# Side-chain swaps at a nanobody interface with an Smr/MutS family protein

The binder covers a surface of strands and adjoining loops on an Smr/MutS family protein from a Rhodothermales bacterium. Nonpolar side chains lie there beside a cluster of charged ones.

Target: MTRLSPDAPKSVTDDGRTVSIDVHGCSREEALRLIRQCVVLASARARDRVEVIHGIGGVIEQGLRSALSSGGLSGVTGSVTLSGRTVISLPLSGNPDRRRIGVSDLV

Starting nanobody: QVQLQESGGGLVQAGGSLRLSCAASGSTVSNLRVGWYRQAPGKQRELVAVIEDGVTGYADSVKGRFTISRDNAKNTVYLQMDSLRPEDTAVYYCNANPPGPFGPDYWGQGTQVTVSS

Predicted starting complex, target first:
């Protein structure tokens, strides 16, 4: 596998309840596309939340906040931004899919 | 095994204040991501506030009105709710996420907050 391009997230980790995606360094539009895909897949695999690592005060954080407030991310039940990251909540499930989400699932 | 017990809910008039408590046993709250969720009748449970490593975050609907804090000596996380509105009426749940892969989520049983107009 070649080194990840600017179009891919720096990392994706999945602990069975939380999917963490690191998109800092991506363009605003690429980050939002990746985040949308991650939310769709996390929801399909019954994860409880997505954590987006985006850095402090940049265009990705602002774009994500705008998309969340406008209802642009389907299936989201809430969100909270901490310093440099946003926690996105999904409908709670007691029966998560054991298959882990990784970078290859998003590109 | 971590156990969480919420308290401090009740009936309050709009504009009033309440402080919710989430007392933990079985683990130290300072090492956990602790969040408050709420569930209004007919709605899904929504994330309201989070504290992790002393960093706090809030949903837009409660920013400037709610404050999450931690008292490590009492192993307790608080949600101070000021300027309450009828739309804040919900059951409030404490949630804790221990560090590590595949760690279980822990939930309290919830405490009712009712804000009358």
């Amino acid at each position: 596998m070649t080194r990840l391009s600017p179009d891919a997230p720096k990392s994706v980790t999945d602990d069975g309840r939380t999917v963490s995606i690191d998109v800092h360094g991506c363009s605003r539009e690429e980050a939002l596309r990746l985040i949308r895909q991650c939310v769709v897949l996390a929801s399909a695999r019954a994860r409880d939340r997505v954590e987006v690592i985006h850095g402090i005060g940049g265009v990705i954080e602002q774009g994500l906040r705008s998309a969340l407030s406008s209802g642009g991310l389907s299936g989201v039940t809430g969100s909270v931004t901490l310093s440099g990251r946003t926690v996105i909540s999904l409908p709670l499930s007691g029966n998560p899919d054991r298959r882990r989400i990784g970078v290859s699932d998003l590109v | 095994q971590v156990q969480l017990q919420e308290s401090g809910g009740g009936l309050v008039q709009a504009g009033g204040s309440l402080r919710l408590s989430c007392a933990a046993s079985g683990s130290t709250v300072s090492n956990l991501r602790v969040g408050w969720y709420r569930q209004a009748p007919g709605k899904q449970r929504e994330l309201v506030a989070v504290i992790e490593d002393g960093v706090t975050g809030y949903a837009d609907s409660v920013k400037g009105r709610f404050t999450i804090s931690r008292d490590n000596a009492k192993n307790t996380v608080y949600l101070q709710m000021d300027s309450l509105r009828p739309e804040d009426t919900a059951v409030y749940y404490c949630n804790a996420n221990p560090p590590g892969p595949f760690g279980p989520d822990y939930w309290g049983q919830g405490t009712q907050v009712t804000v009358s107009s």

All structures and outcomes here are computational predictions, not measurements. Numbering is sequential along each chain and follows no antibody scheme. Each step makes swaps in the parent, the best binder so far.

## CDR2 and the target's strands

Step 1 is G57R/D105Y. Binder G57 grazes target V80, T81 and L82, while D105, in CDR3, rests against target R17 and forms a salt bridge with R49, close to the like-charged D48. With the parent as baseline, the pair sharply lowers predicted affinity. No reliable pose emerges. Crowding by arginine or loss of the salt bridge could be responsible, and neither swap is kept.

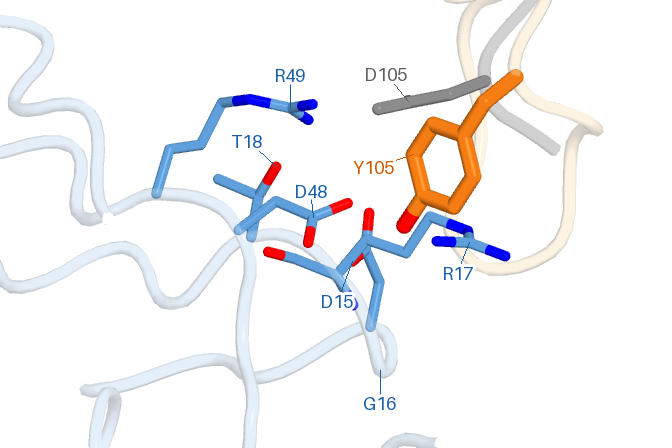
D105Y, laid onto the parent's pose near target R17, D48 and R49, with the old side chain gray, the new one orange and target residues blue. These views use one predicted model apiece and draw its polar contacts as dashes; the discussion ignores those that don't recur across predictions.

Step 2 is V55D/Y58F. In CDR2, V55 lies against target L82 and S83, and Y58 brushes target S79, V80 and T81. The variant gains predicted affinity and becomes the parent. D55 keeps valine's contacts and adds a hydrogen bond to the backbone of target S83, while F58 stays peripheral. The bond may help, but neither swap is isolated.

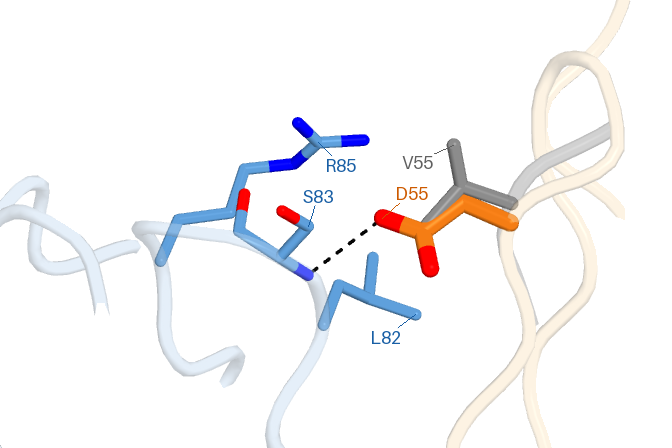
V55D beside target L82, S83 and R85.

Step 3, V50I, lengthens a CDR2 side chain that sits on target V80 and L82. Following this swap, the binder is predicted to bind more strongly, and I50 is carried forward. It also reaches target V87, so the extra carbon probably fills out the nonpolar patch.

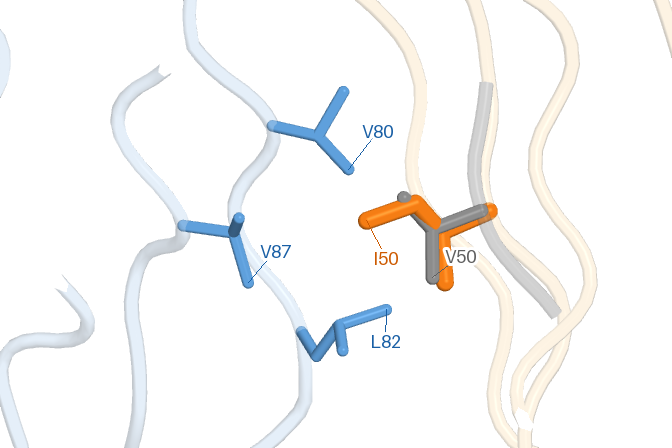
V50I with target V80, L82 and V87.

Step 4, I50E, puts a charge where isoleucine meets target V80, L82 and V87. The modelled hold is neither tighter nor looser, so I50 stays. E50 trades the nonpolar contacts for a salt bridge with target R49, while the bridges from binder R33 to target E51 and binder D105 to target R49 disappear. Gains and losses may roughly cancel.

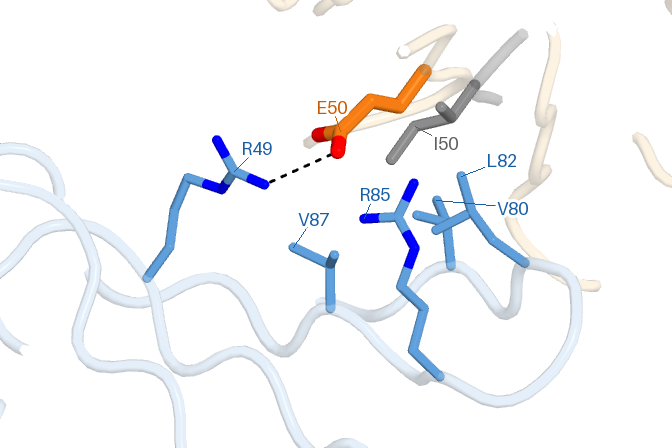
I50E with target R49, V80, L82, R85 and V87.

Step 5 is F58Y/N97Q. Binder F58 skims target S79 and V80, and N97, in CDR3, only just reaches target R49. The variant is expected to bind about as tightly as the parent, which stands. Y58 remains marginal and Q97 settles against target R49, apparently for little net benefit.

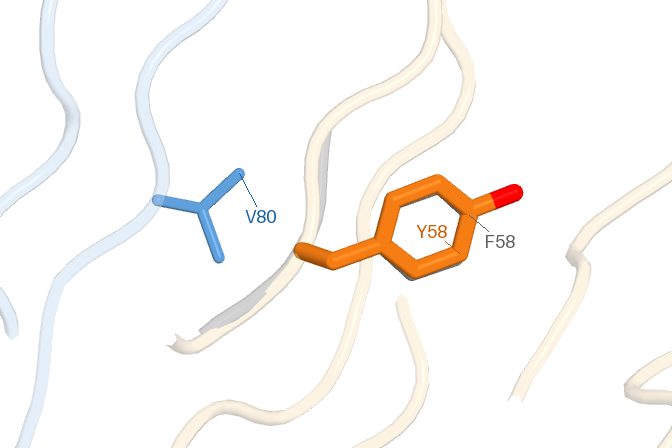
F58Y near target V80.

Step 6, D55L, replaces the aspartate that touches target L82 and hydrogen-bonds to the S83 backbone. Predicted affinity stays near baseline, and D55 is retained. Leucine contacts only target S83, which suggests that the hydrogen bond is dispensable.

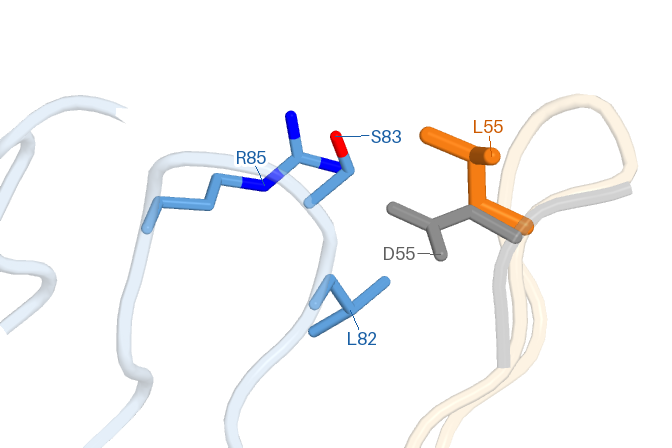
D55L beside target L82, S83 and R85.

Step 7, A59D, changes a CDR2 residue in faint contact with target S79 and V80. The variant gains computed affinity and becomes the parent. D59 hydrogen-bonds to the backbone of target S79. In the binder's framework, E46 now meets target T77, and L47 forms a backbone-to-backbone hydrogen bond with T77 and lies against G78. The short carboxylate plausibly seats the binder more closely along this strand.

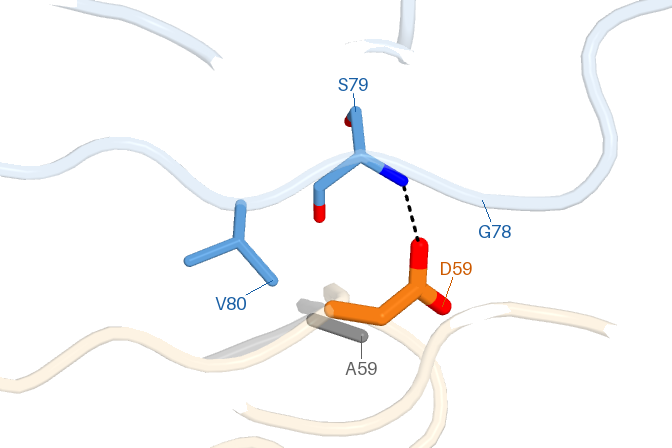
A59D along target G78, S79 and V80.

## CDR1 and the surrounding contacts

Step 8 is R33S/F58I. In CDR1, R33 forms a salt bridge with target E51 but sits near the like-charged R85, while binder F58 grazes target S79 and V80. Following these swaps, modelled binding is weaker, and both are dropped. S33 has no lasting contact, I58 stays peripheral, and binder Y37 gains a hydrogen bond to target R49. This step alone cannot apportion the loss.

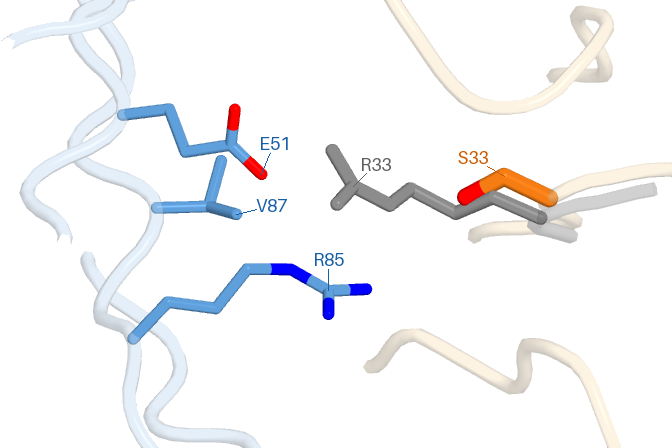
R33S with target E51, R85 and V87.

Step 9 makes R33S alone, again removing the partner of target E51. The predicted hold is essentially unchanged, and the parent stands. S33 loses touch with the target, binder D55 gains a hydrogen bond to target S83, and binder L47 loses its bond to target T77. Relief from repulsion by target R85 may offset the lost bridge. The previous loss thus points to F58I or the combination, though the contacts do not show why.

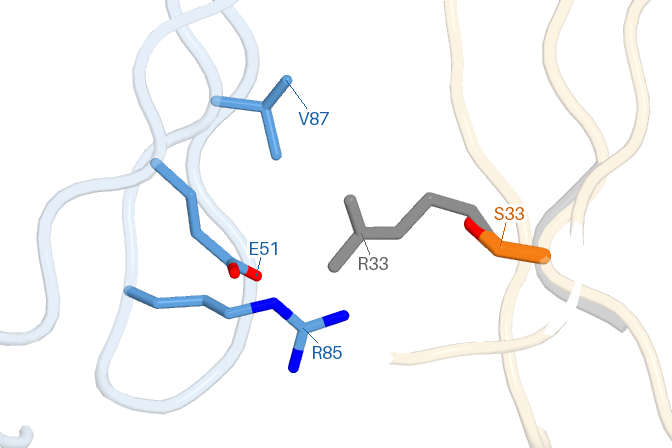
R33S near target E51, R85 and V87.

Step 10 is D55W/P101A. Binder D55 touches target L82 and bonds to the S83 backbone, and P101, in CDR3, brushes target D15. The variant is expected to bind about as tightly as the parent and is not adopted. W55 rests on target S83, while the A101 backbone hydrogen-bonds to target R17. Position 55 again appears permissive.

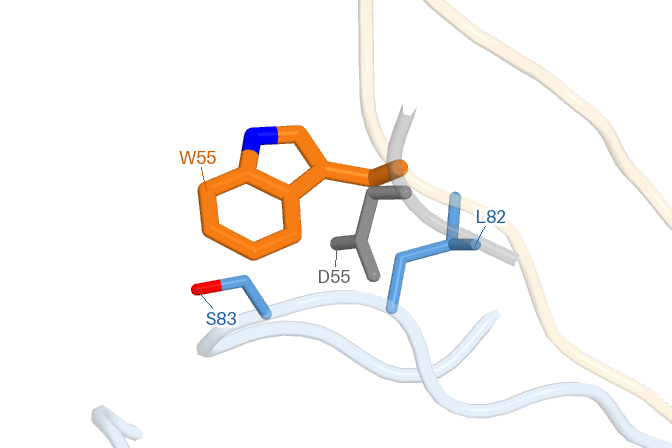
D55W beside target L82 and S83.

Step 11 is R33S/D59E, altering the binder's salt bridge to target E51 and its hydrogen bond to the target S79 backbone. The pair greatly lowers predicted affinity and is discarded. S33 only skims target R49. E59 loses the hydrogen bond, and binder E46 and L47 lose their contacts with target T77 and G78. New contacts, including a salt bridge from binder D55 to target R85, do not compensate. Since R33S alone is tolerated, glutamate is probably too long for position 59.

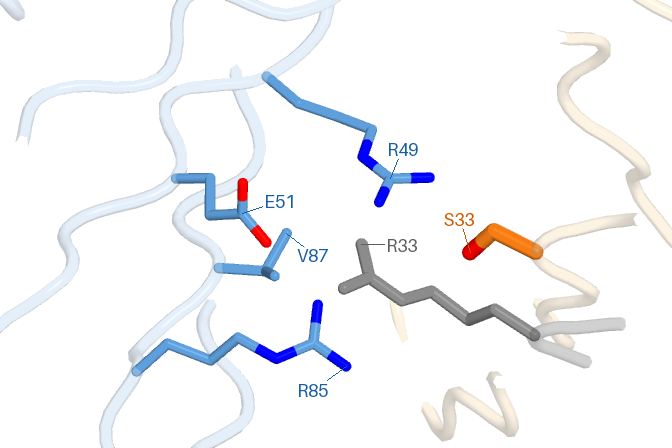
R33S with target R49, E51, R85 and V87.

Step 12, R33W, puts an aromatic ring in place of the arginine paired with target E51. The variant roughly keeps its predicted affinity, and R33 stays. W33 leans on target R49, and binder Y37 gains contacts with target R49 and L92, but binder E46 and L47 lose theirs with target T77. The exchange appears even.

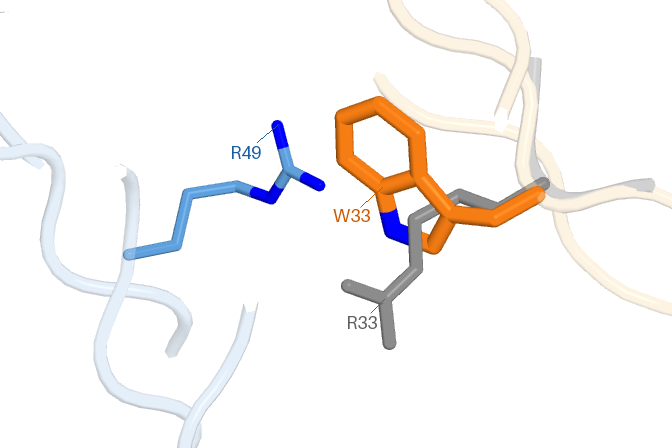
R33W near target R49, with the parent laid onto the variant's pose.

## CDR3 and the charged rim

Step 13 is P101L/F102I, at binder residues that both lightly touch target D15. Following the swaps, modelled binding is about as strong as before, and neither is kept. Neither new residue makes a persistent contact, so this loop tip probably contributes little in this parent.

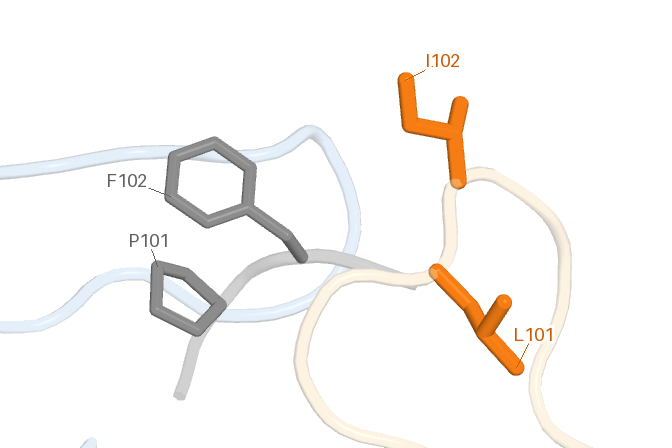
P101L/F102I, with the parent laid onto the variant's pose and no target residue close enough to draw.

Step 14, D105N, neutralizes the binder residue that touches target R17 and bridges to R49 near D48. The computed hold is neither tighter nor looser, so D105 stays. N105 still meets target R17 and hydrogen-bonds to D48 and R49. These bonds, with less repulsion, plausibly make up for the salt bridge.

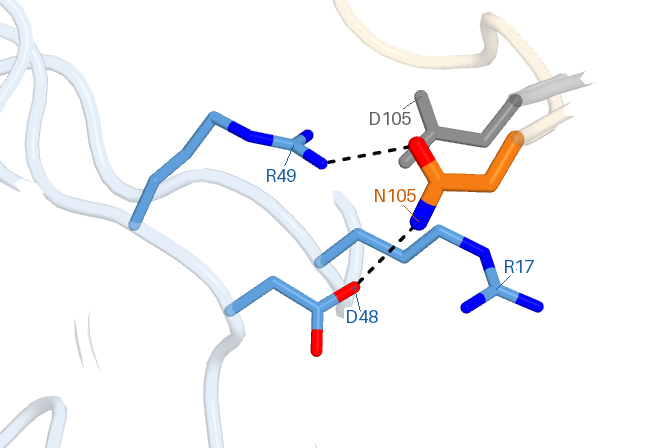
D105N among target R17, D48 and R49.

Step 15, G100Y, enlarges a binder residue with no stable target contact. The variant is expected to bind about as tightly as the parent, which stands. Tyrosine also finds no steady partner, which likely explains the lack of effect.

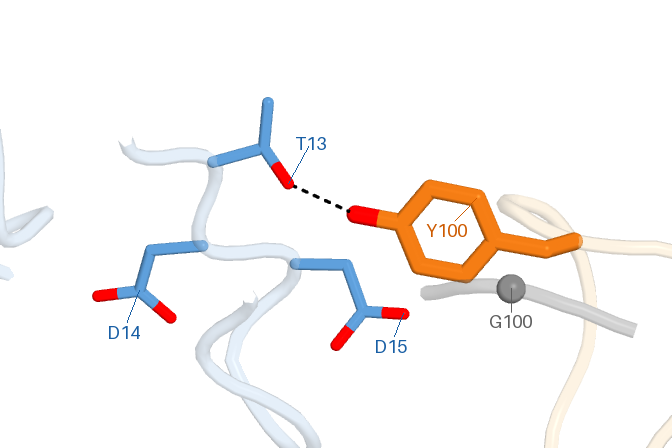
G100Y near target T13, D14 and D15, with the parent laid onto the variant's pose.

Step 16 is T56R/D105E. In CDR2, T56 grazes target T81 and L82, while binder D105 touches target R17 and bridges to R49. The pair raises predicted affinity, and both swaps are carried forward. R56 remains marginal, but E105 forms salt bridges with both target R17 and R49, though still near D48. Binder P101 also settles against target T13. Glutamate's longer reach is a plausible cause, but the swaps are not isolated.

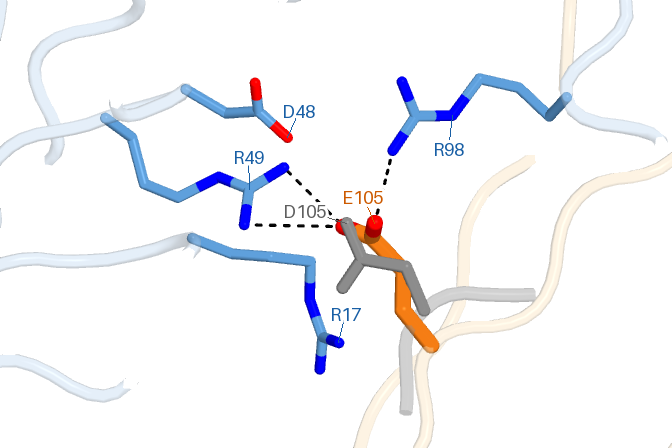
D105E with target R17, D48, R49 and R98.

## The strand edge and neighboring loops

Step 17 is R56T/D59A. Binder R56 skims target T81 and L82, and D59 bonds to the target S79 backbone. The variant loses predicted affinity and is set aside. T56 is just as peripheral, but A59 lacks the hydrogen bond, and binder L47 loses its contacts with target T77, G78 and S89. This largely mirrors step 7, implicating D59A without excluding R56T.

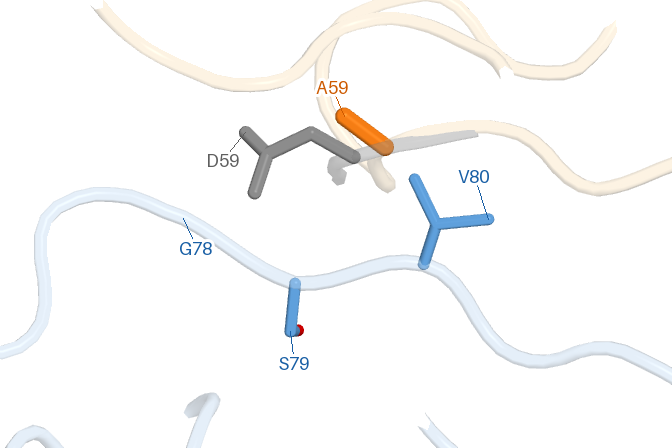
D59A along target G78, S79 and V80.

Step 18 is D55E/D59T, replacing the binder aspartates bonded to the backbone at target S83 and S79, respectively. Modelled binding is weaker, and the parent stands. Both bonds survive, and E55 adds a salt bridge with target R85, yet binder L47 again loses target T77, G78 and S89. Given the tolerance at position 55, threonine may be failing to seat the framework as aspartate does.

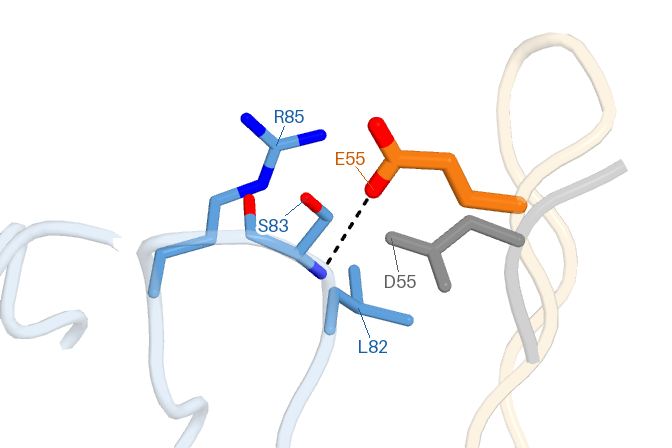
D55E beside target L82, S83 and R85.

Step 19 is R33W/G103E. Binder R33 pairs with target E51, and the backbone of G103, in CDR3, hydrogen-bonds to target R17. The predicted hold is far looser, and neither swap is kept. W33 lies against target R49 and E103 keeps the backbone bond. Despite new polar contacts elsewhere, binder L47 loses target T77, G78 and S79. R33W alone is tolerated in an earlier parent, so suspicion falls on G103E or the combination, perhaps because the loop needs glycine's flexibility.

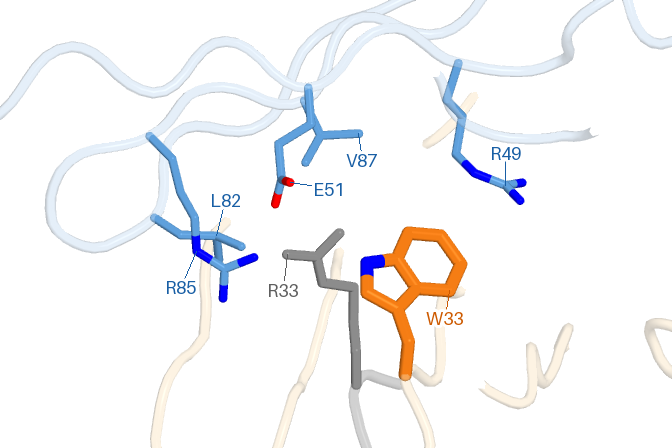
R33W with target R49, E51, L82, R85 and V87.

## The interface as a whole

The best design is the step 16 variant, V50I/V55D/T56R/Y58F/A59D/D105E. It is predicted to bind far better than the starting nanobody, with a confidently modelled interface.

Final nanobody: QVQLQESGGGLVQAGGSLRLSCAASGSTVSNLRVGWYRQAPGKQRELVAIIEDGDRGFDDSVKGRFTISRDNAKNTVYLQMDSLRPEDTAVYYCNANPPGPFGPEYWGQGTQVTVSS

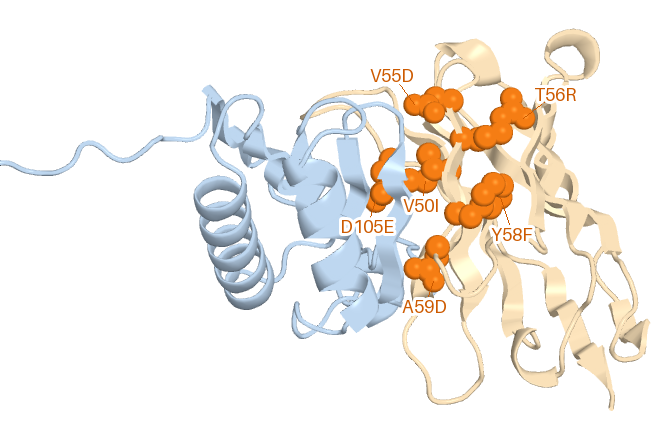
The final complex, with the target pale blue, the binder pale orange and side chains that differ from the start as orange spheres.

The predictions favor a binder that covers the target's nonpolar patch and sits closely along its T77–S79 strand. Isoleucine at binder position 50 suits target V80, L82 and V87, although glutamate does about as well through different contacts. Aspartate at binder 59 bonds to the target S79 backbone and appears to help seat framework L47. At the charged rim, glutamate at binder 105 reaches target R17 and R49, and is favored together with R56.

Binder positions 33, 55 and 100–102 tolerate the varied side chains tried, so extra bulk there promises little. The predictions argue against alanine, threonine or glutamate at 59, and more tentatively against isoleucine at 58, glutamate at 103 and the G57R/D105Y pair, all of which fare poorly in paired swaps. Above all, they disfavor giving up the fit along the strand for a new salt bridge elsewhere.